Mutation series on a minibinder against a host attachment protein from Oxalobacteraceae

Target, the host attachment protein or possibly one domain of it: MTTTWIVSADAGRARIFAESDPKQPYIEVEDMVSANARLRDADINTDRIGATAAGQSIHSTGGATPNKQYQPAQTPEQHDAEFFARDICNFLLKAWQEQRFQKLELVAEPKFLGVLRGQLDNQLKPLVDLELNKDYSHCNAHQLREQLQAQKTKF

Starting binder, 92 residues in four helices: SREEEREFDELYRELIEVIRDAFRRAEREGRYARGRDLEDEAIRILRRYGAPNDFIRDFLRALQMARNEREFEMAVRDFFREFYRRRFGRRR

Predicted starting complex, target first:
Amino acid sequence: MTTTWIVSADAGRARIFAESDPKQPYIEVEDMVSANARLRDADINTDRIGATAAGQSIHSTGGATPNKQYQPAQTPEQHDAEFFARDICNFLLKAWQEQRFQKLELVAEPKFLGVLRGQLDNQLKPLVDLELNKDYSHCNAHQLREQLQAQKTKF
Amino acid sequence: SREEEREFDELYRELIEVIRDAFRRAEREGRYARGRDLEDEAIRILRRYGAPNDFIRDFLRALQMARNEREFEMAVRDFFREFYRRRFGRRR
């Protein structure tokens, strides 16, 4: 039986699923979450969790004072995305060498898919049966299967 | 009540600490944190506080949407902000 691995990713999170029997649910193989950014301690302080009349310090997604002063040649997200993609591709190569899958499907946010493709080992490139420019990285196994089924049935 | 508020504050703090500890632990070990492991630890904490299954399901759905460490922390904060608003906002 041919095992297909499905990589569903964006620059912050990659979920990898296995399918051996098309009649069975995907099996989650891996769930990598980036640790590149975090809220400031003041923005998660417990004495500010309840609703308040002011509300601003709790409701602001930029309550961790936005770093608008940072202007590197590459944004931290872009730099971290390249390292993340490399680590995903290294994981895939090692797993393939261990014979854990025979086919590969890449489903990723459009810019990140390009980064993944650029870093994918040449031995793995022929295994890729599907490349889909969709950010389904938040989907669990069931949700992802529904999305991919819809994409595949248009043919 | 004030006692319930303190209990939920404790739960919230513990959930934030689990997330932060998991990411620090992963960094020390030279790997990525696994979202599934974070979810499993959150379930154990929630059950210890007596959260019903539908509360746990809704909370886990919020964590499922998180795509990085920042978003995990935001998900916990935003979930509890809304929970507090529903529980205590009507009394004001």
């Amino acid at each position: 039986m041919t095992t297909t691995w499905i990589v569903s990713a964006d620059a912050g999170r990659a979920r990898i699923f296995a399918e051996s029997d098309p009649k069975q649910p995907y099996i989650e193989v891996e769930d990598m979450v980036s640790a590149n950014a975090r809220l400031r301690d003041a923005d998660i302080n417990t004495d500010r969790i309840g609703a308040t009349a002011a509300g601003q310090s709790i409701h602001s997604t930029g309550g961790a004072t936005p770093n608008k002063q940072y202007q590197p040649a590459q944004t931290p997200e872009q730099h971290d995305a390249e390292f993340f993609a490399r680590d995903i591709c290294n994981f895939l190569l090692k797993a393939w060498q261990e014979q854990r899958f025979q086919k590969l499907e890449l489903v990723a946010e459009p810019k990140f898919l390009g980064v993944l493709r650029g870093q994918l080992d040449n031995q793995l490139k022929p295994l890729v049966d599907l490349e889909l420019n969709k950010d389904y990285s938040h989907c669990n196994a069931h949700q992802l299967r529904e999305q991919l089924q819809a994409q595949k049935t248009k043919f | 009540s004030r006692e319930e508020e303190r209990e939920f504050d404790e739960l919230y703090r513990e959930l934030i600490e689990v997330i932060r500890d998991a990411f620090r632990r992963a960094e020390r070990e030279g790997r990525y944190a696994r979202g599934r492991d974070l979810e499993d630890e959150a379930i154990r904490i929630l059950r210890r506080y007596g959260a019903p299954n539908d509360f746990i399901r809704d909370f886990l759905r919020a964590l499922q949407m998180a795509r990085n460490e920042r978003e995990f922390e935001m998900a916990v904060r935003d979930f509890f902000r809304e929970f507090y608003r529903r529980r205590f906002g009507r009394r004001r």

The target site includes strand residues Arg13, Arg15, Glu28 and Glu30 to Val33, loops carrying Arg38, Leu39, Ile44, Ile49 and His138, and helical Asp87 and Gln143. Below, target residues are always marked as such, and all others belong to the binder.

Every structure here, like every gain or loss in binding, is computed rather than measured. The baseline is the best design so far. Initially it is the starting binder, which cannot be placed reliably on the target, so its contacts are unknown.

Step 1 changes Tyr12 to Phe in helix 1 and Tyr32 to Phe in the following loop. For this binder, the pair is predicted to hinder binding. Each ring loses a hydroxyl, but placement stays uncertain and neither loss can be singled out.

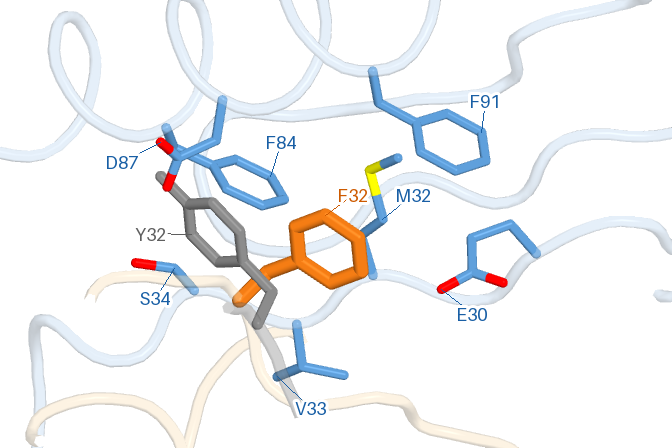
Tyr32 to Phe, old side chain gray and new orange, with target Glu30, Met32, Val33 and Asp87 among the residues in blue. Throughout, dashed lines are the polar contacts of just the one model drawn; a bond that most other predictions lack is treated as absent in the text.

Step 2 changes Phe23 to Tyr in helix 1. Checked in silico, it looks like a downgrade. There are still no dependable contacts, though the position may dislike added polarity.

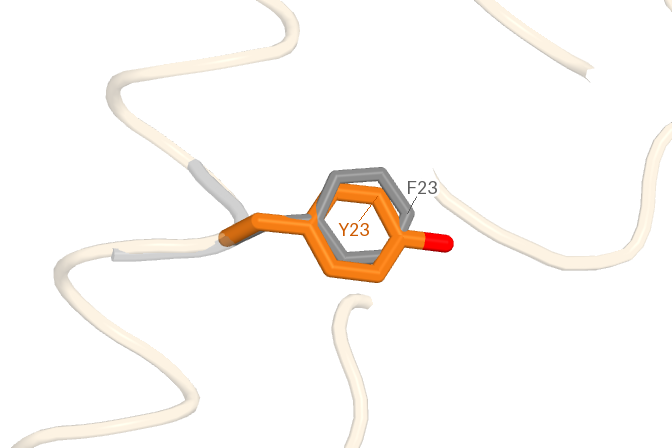
Phe23 to Tyr, with no target residue near enough to draw.

Step 3 combines Phe23 to Trp with Arg77 to Leu and Arg81 to Ile in helix 4. Carrying these, the binder is expected to bind more weakly than the baseline. A larger ring and more hydrophobic surface do not settle it on the target.

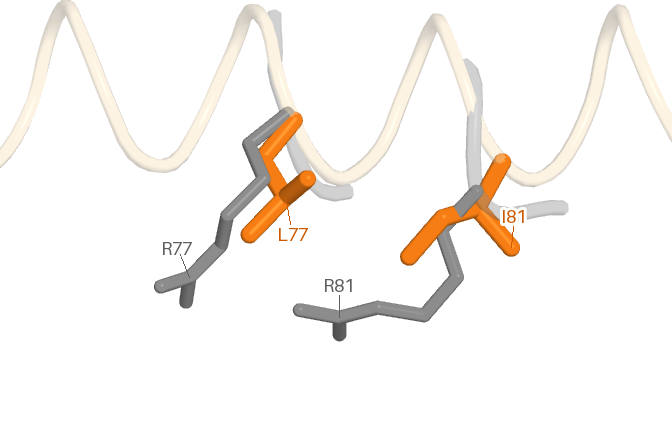
Arg77 to Leu and Arg81 to Ile, with no target residue in drawing range.

Step 4 changes Ile16 to Val in helix 1, Arg34 to Val in a loop and Gln64 to Glu in helix 3. The modelled interface is plausibly less stable. The binder becomes more negative, but without a reliable placement the cause stays open.

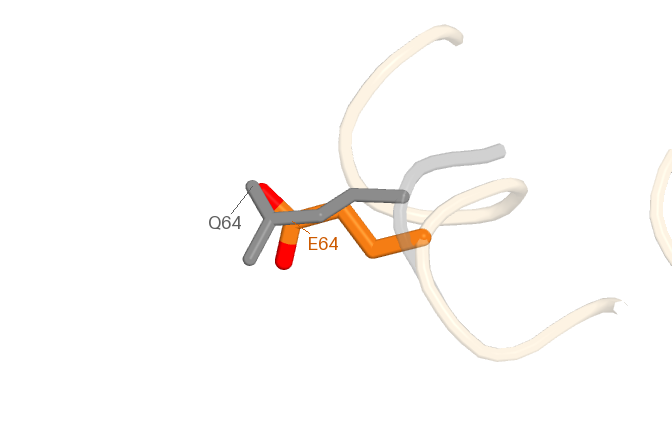
Gln64 to Glu, with no target residue close enough to show.

Step 5 changes Arg67 to Met in the loop after helix 3. This is predicted to be detrimental to binding. The lost positive charge may matter, although this model offers no trustworthy contacts either.

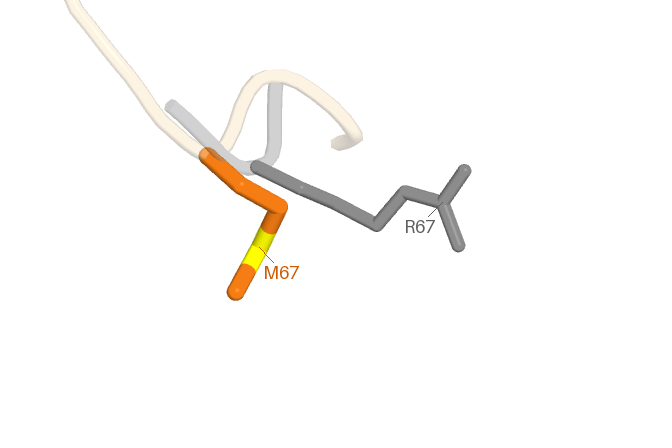
Arg67 to Met, with no target residue near enough to draw.

Step 6 changes Met74 to Arg in helix 4, again on the starting binder. The mutation is predicted to help binding greatly and is carried forward. The binder now has a defined placement, yet Arg74 makes no consistent target contact. The effect may be indirect, with a charge in place of a hydrophobic side chain discouraging competing arrangements.

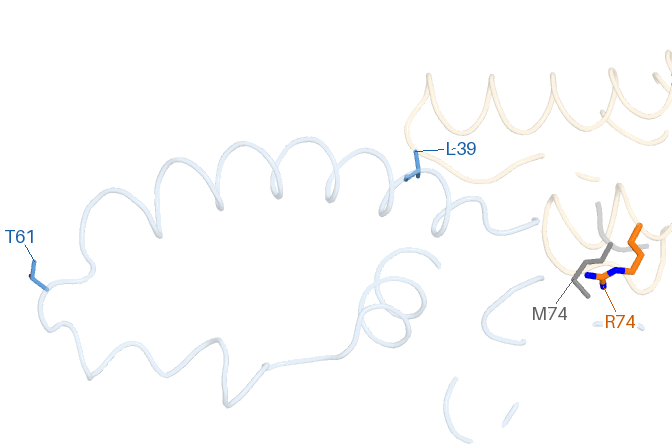
Met74 to Arg, with target Leu39 and Thr61.

Step 7 changes Phe23 to Tyr and Leu63 to Glu. Phe23 rests against target Val33, Ala35 and Arg38, while the Leu63 backbone, in helix 3, hydrogen-bonds to target Arg13. In silico, this looks like a large downgrade. The defined placement is lost, perhaps because polar groups disturb hydrophobic packing at either position.

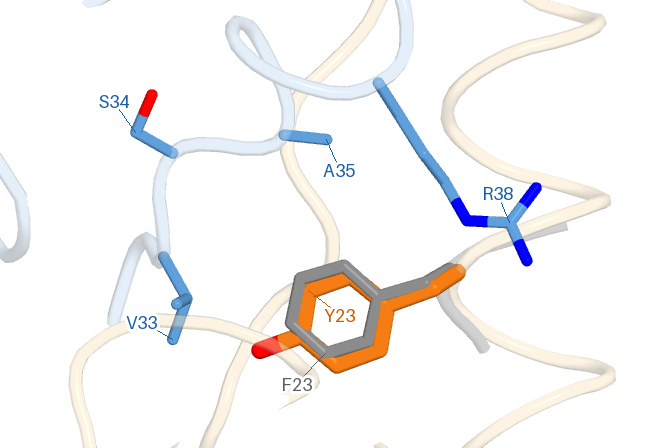
Phe23 to Tyr, with target Val33, Ser34, Ala35 and Arg38.

Step 8 changes Arg24 to Glu in helix 1 and Ala33 to Val in the adjoining loop. Arg24 grazes target Arg38, and Ala33 shares a backbone hydrogen bond with target Val33. With both mutations, the binder is expected to bind more strongly, and it becomes the baseline. Binder Val33 keeps the backbone bond, and Glu24 forms a salt bridge with target Arg38. Glu69 also gains packing against that arginine, and Arg70 pairs with target Asp41. Replacing a like charge with an opposite one is a likely benefit, though neither mutation is tested alone.

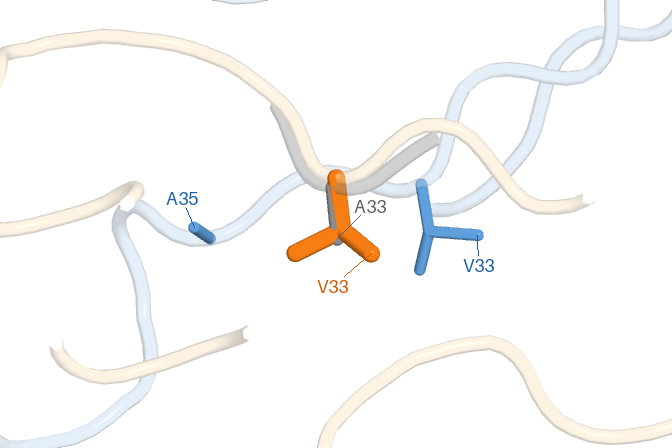
Binder Ala33 to Val, with target Val33 and Ala35.

Step 9 changes binder Val33, backbone-bonded to target Val33, to Met. The modelled interface is much less stable. Met33 keeps the bond and adds packing against target Val33, but Phe23 loses contact with target Ala35. The longer side chain may crowd the nearby ring.

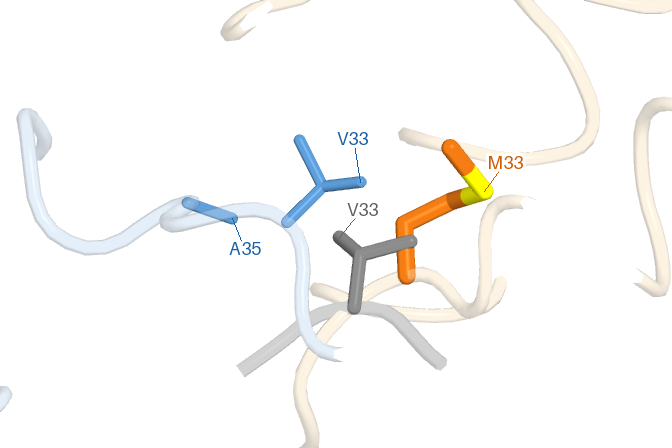
Binder Val33 to Met, with target Val33 and Ala35.

Step 10 changes two loop residues, Tyr32 to Phe and Ala66 to Gly. Tyr32 lies against target Met32 and Asp87, and the Ala66 backbone bonds to target Arg13. The pair is predicted to be strongly detrimental to binding. These contacts all persist, so they do not explain the drop. The missing hydroxyl or a more flexible loop might.

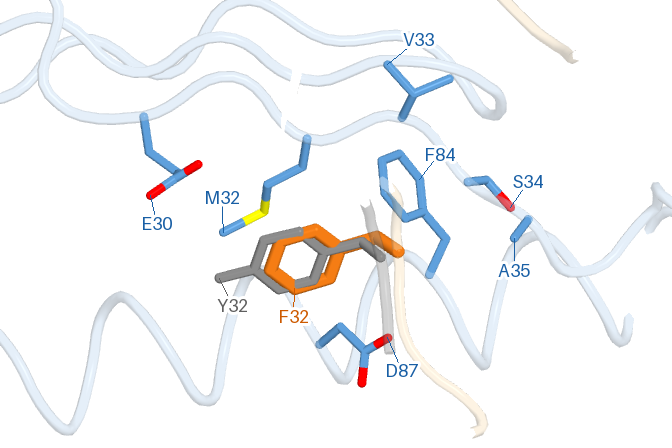
Tyr32 to Phe, with target Glu30, Met32, Phe84 and Asp87.

Step 11 changes Glu27 to Asp and Val33 to Leu. From helix 1, Glu27 touches target Leu39 and forms a salt bridge with target Arg38, while binder Val33 makes its backbone bond. For this binder, the pair is computed to hinder binding severely. Placement becomes uncertain. Asp may be too short for the bridge, or Leu, like Met, too bulky.

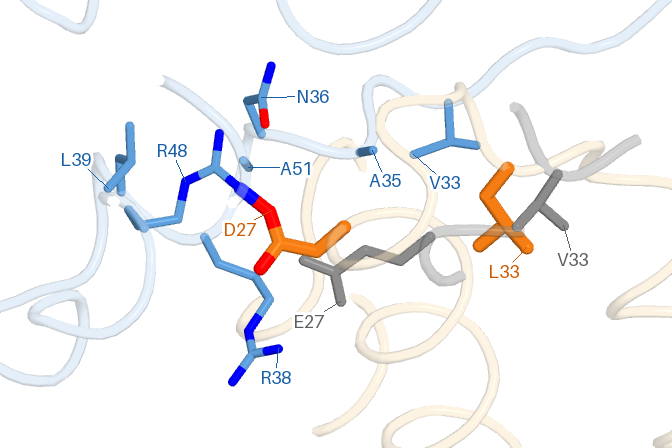
Glu27 to Asp and Val33 to Leu, with target Val33, Ala35, Arg38 and Leu39.

Step 12 pairs Tyr32 to Phe, beside target Met32 and Asp87, with Glu69 to Tyr in helix 4, where the glutamate forms a salt bridge with target Arg38. Checked in silico, it looks like a major downgrade. The binder no longer docks reliably. Tyr cannot replace the negative charge, though either mutation could be responsible.

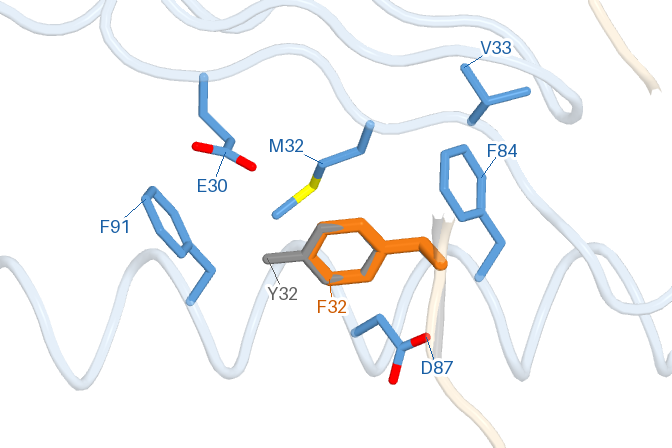
Tyr32 to Phe, with target Glu30, Met32, Asp87 and Phe91.

Step 13 changes Leu63 to Tyr and Gln64 to His. Both backbones bond to target Arg13, and Gln64 also hydrogen-bonds to target Arg15, Gln143 and the His138 backbone. The variant is expected to be a weaker binder than the baseline. Tyr63 keeps its bond, but His64 retains only the backbone bond to target Arg15. Elsewhere, Tyr32 gains a hydrogen bond to target Glu30, and Arg70 loses its bridge to target Asp41. Histidine probably cannot reproduce the reach and geometry of glutamine.

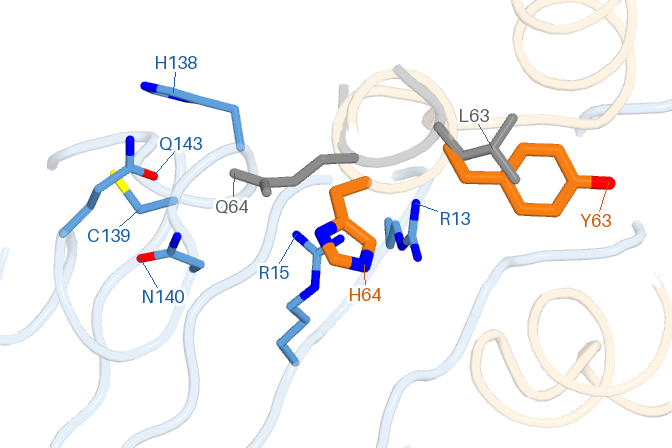
Leu63 to Tyr and Gln64 to His, with target Arg13, Arg15, His138 and Gln143.

Step 14 changes Asp9 to Glu in helix 1, with Glu73 to Phe and Phe83 to Glu in helix 4. None of the old residues contacts the target consistently. The modelled interface is plausibly more stable, and all three mutations join the baseline. The binder shifts, with Phe73 against target Leu39 and Ile44, Glu9 skimming target Asp47 to Gly50, and Glu83 making no lasting contact. Tyr12 gains packing with target Ile49 and Phe23 with target Arg38, and Glu69 bonds to the target Leu39 backbone, while Arg70 releases target Asp41. Covering hydrophobic loop residues with Phe73 is a reasonable explanation, but its share is not isolated.

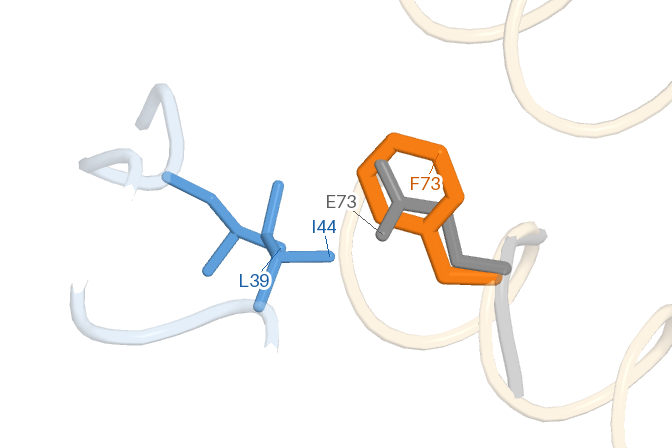
Glu73 to Phe, with target Leu39 and Ile44.

Step 15 changes Tyr12 to Arg and Arg36 to Tyr. Tyr12 leans on target Ile49, and Arg36, in helix 2, forms a salt bridge with target Glu28. The pair is predicted to be detrimental to binding. Arg12 holds no contact, while Tyr36 hydrogen-bonds to target Glu28 and lies along target Val29 to Asp31. The binder shifts, separating Glu69 from target Leu39 and Phe73 from target Ile44. The new strand packing apparently does not repay the lost bridge and loop contacts.

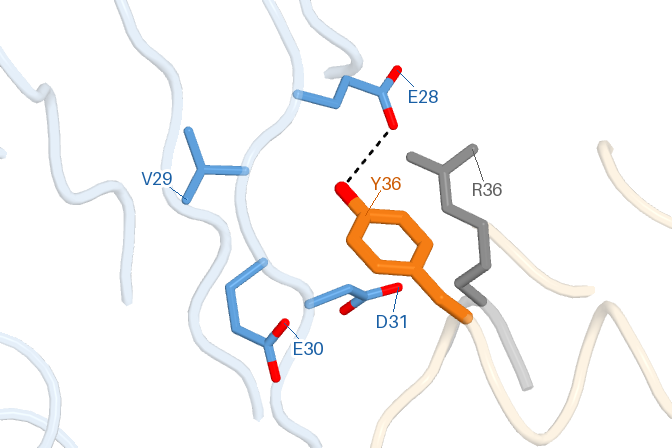
Arg36 to Tyr, with target Glu28, Val29, Glu30 and Asp31.

Step 16 changes Arg20 to Lys and Phe23 to Ala in helix 1. Arg20 sits near the like charge of target Arg38, and Phe23 covers target Val33, Ala35 and Arg38. Together they are predicted to hinder binding greatly. Lys20 reaches target Ile44, but Ala23 only brushes target Ala35 and Arg40. Glu27 trades target Arg38 for target Ala37, and Gln64 loses its bond to target His138. Removing the ring probably takes away support for the surrounding contacts, though Lys20 may contribute.

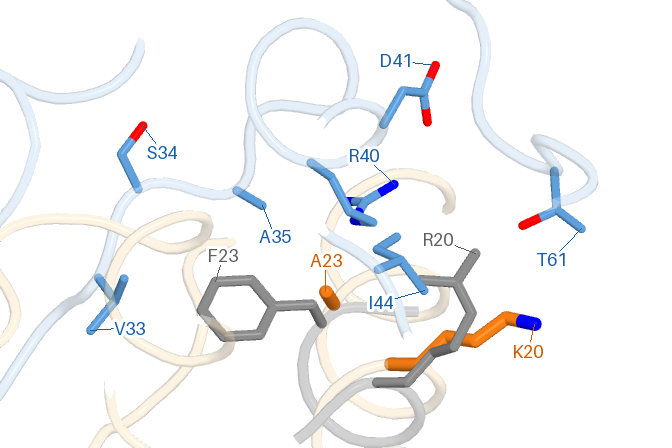
Arg20 to Lys and Phe23 to Ala, with target Val33, Ala35, Arg40 and Ile44.

Step 17 changes Asn68, a loop residue in faint contact with target Val33, to Ile. The computed interface is far less stable. Ile68 grazes target Gly12 and Ala37, Ile16 meets target Thr46, and Arg70 meets target Ile44. However, Phe23 leaves target Arg38, and Glu69 loses its bridge to that residue and its bond to target Leu39. Asparagine often caps the start of a helix, so Asn68 may serve to position helix 4.

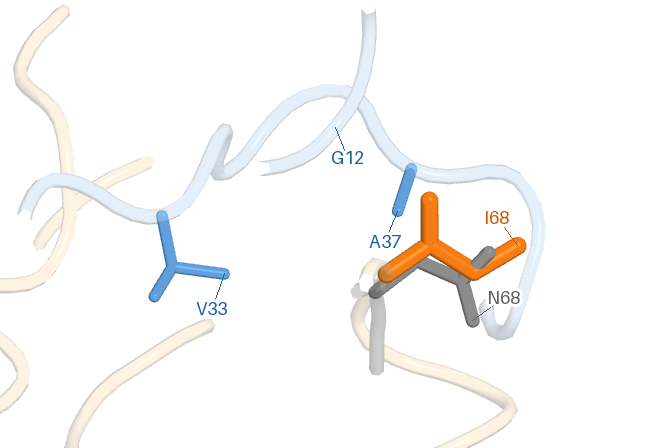
Asn68 to Ile, with target Gly12, Val33 and Ala37.

Step 18 changes Tyr32 to Phe alone, where the ring meets target Met32 and Asp87. This is predicted to be strongly detrimental to binding. Phe32 keeps both contacts, so packing does not explain the result. The hydroxyl appears to matter, consistent with steps 1, 10 and 12. It might interact with target Glu30, as in step 13, but that bond is not established in the baseline.

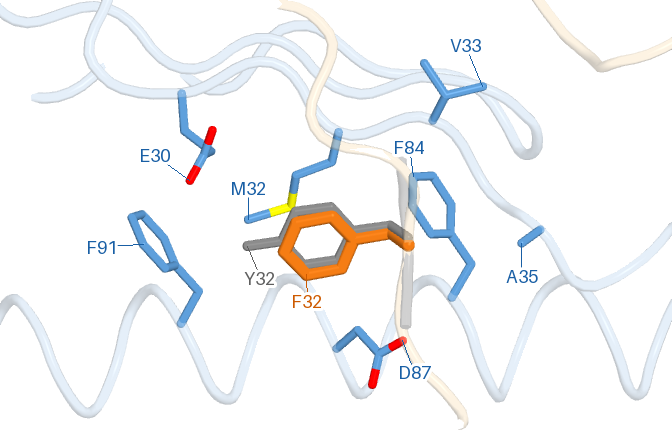
Tyr32 to Phe, with target Glu30, Met32, Phe84, Asp87 and Phe91.

The best design is that of step 14, predicted to bind far better than the start. It carries Asp9 to Glu, Arg24 to Glu, Ala33 to Val, Glu73 to Phe, Met74 to Arg and Phe83 to Glu.

Its sequence: SREEEREFEELYRELIEVIRDAFERAEREGRYVRGRDLEDEAIRILRRYGAPNDFIRDFLRALQMARNEREFFRAVRDFFREEYRRRFGRRR

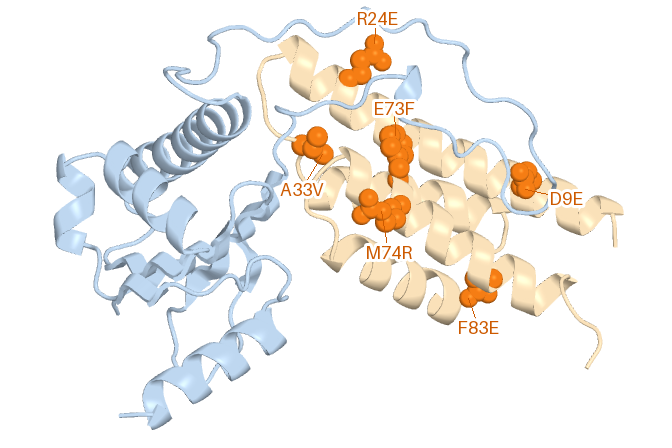
The whole final complex, target pale blue and binder pale orange, with side chains that differ from the start as orange spheres.

Against this target, the predictions favor aromatic side chains over hydrophobic patches: Phe23 on target Val33 and Ala35, Phe73 on target Leu39 and Ile44, and Tyr12 on target Ile49 alongside the untested Phe8, Phe80 and Tyr84. They favor complementary charges, with Glu27 and Glu69 at target Arg38, and Arg36, Arg34 and Arg67 at target Glu28, Glu30 and Asp10, respectively. Glu24 fits this pattern, although its bridge is not among the final contacts. The backbones of binder Val33 and Gly35 pair with the target strand, while Gln64 links target Arg13, Arg15, His138 and Gln143.

Single mutations give the firmest guidance. The predictions favor Phe over Tyr at binder position 23, Tyr over Phe at 32, Val over Met at 33 and Arg over Met at 67. They also favor Asn68 and Arg74, despite little or no direct contact. With less certainty, the combined mutations argue against shrinking Phe23, replacing Gln64, or shortening or removing the acidic side chains that face target Arg38.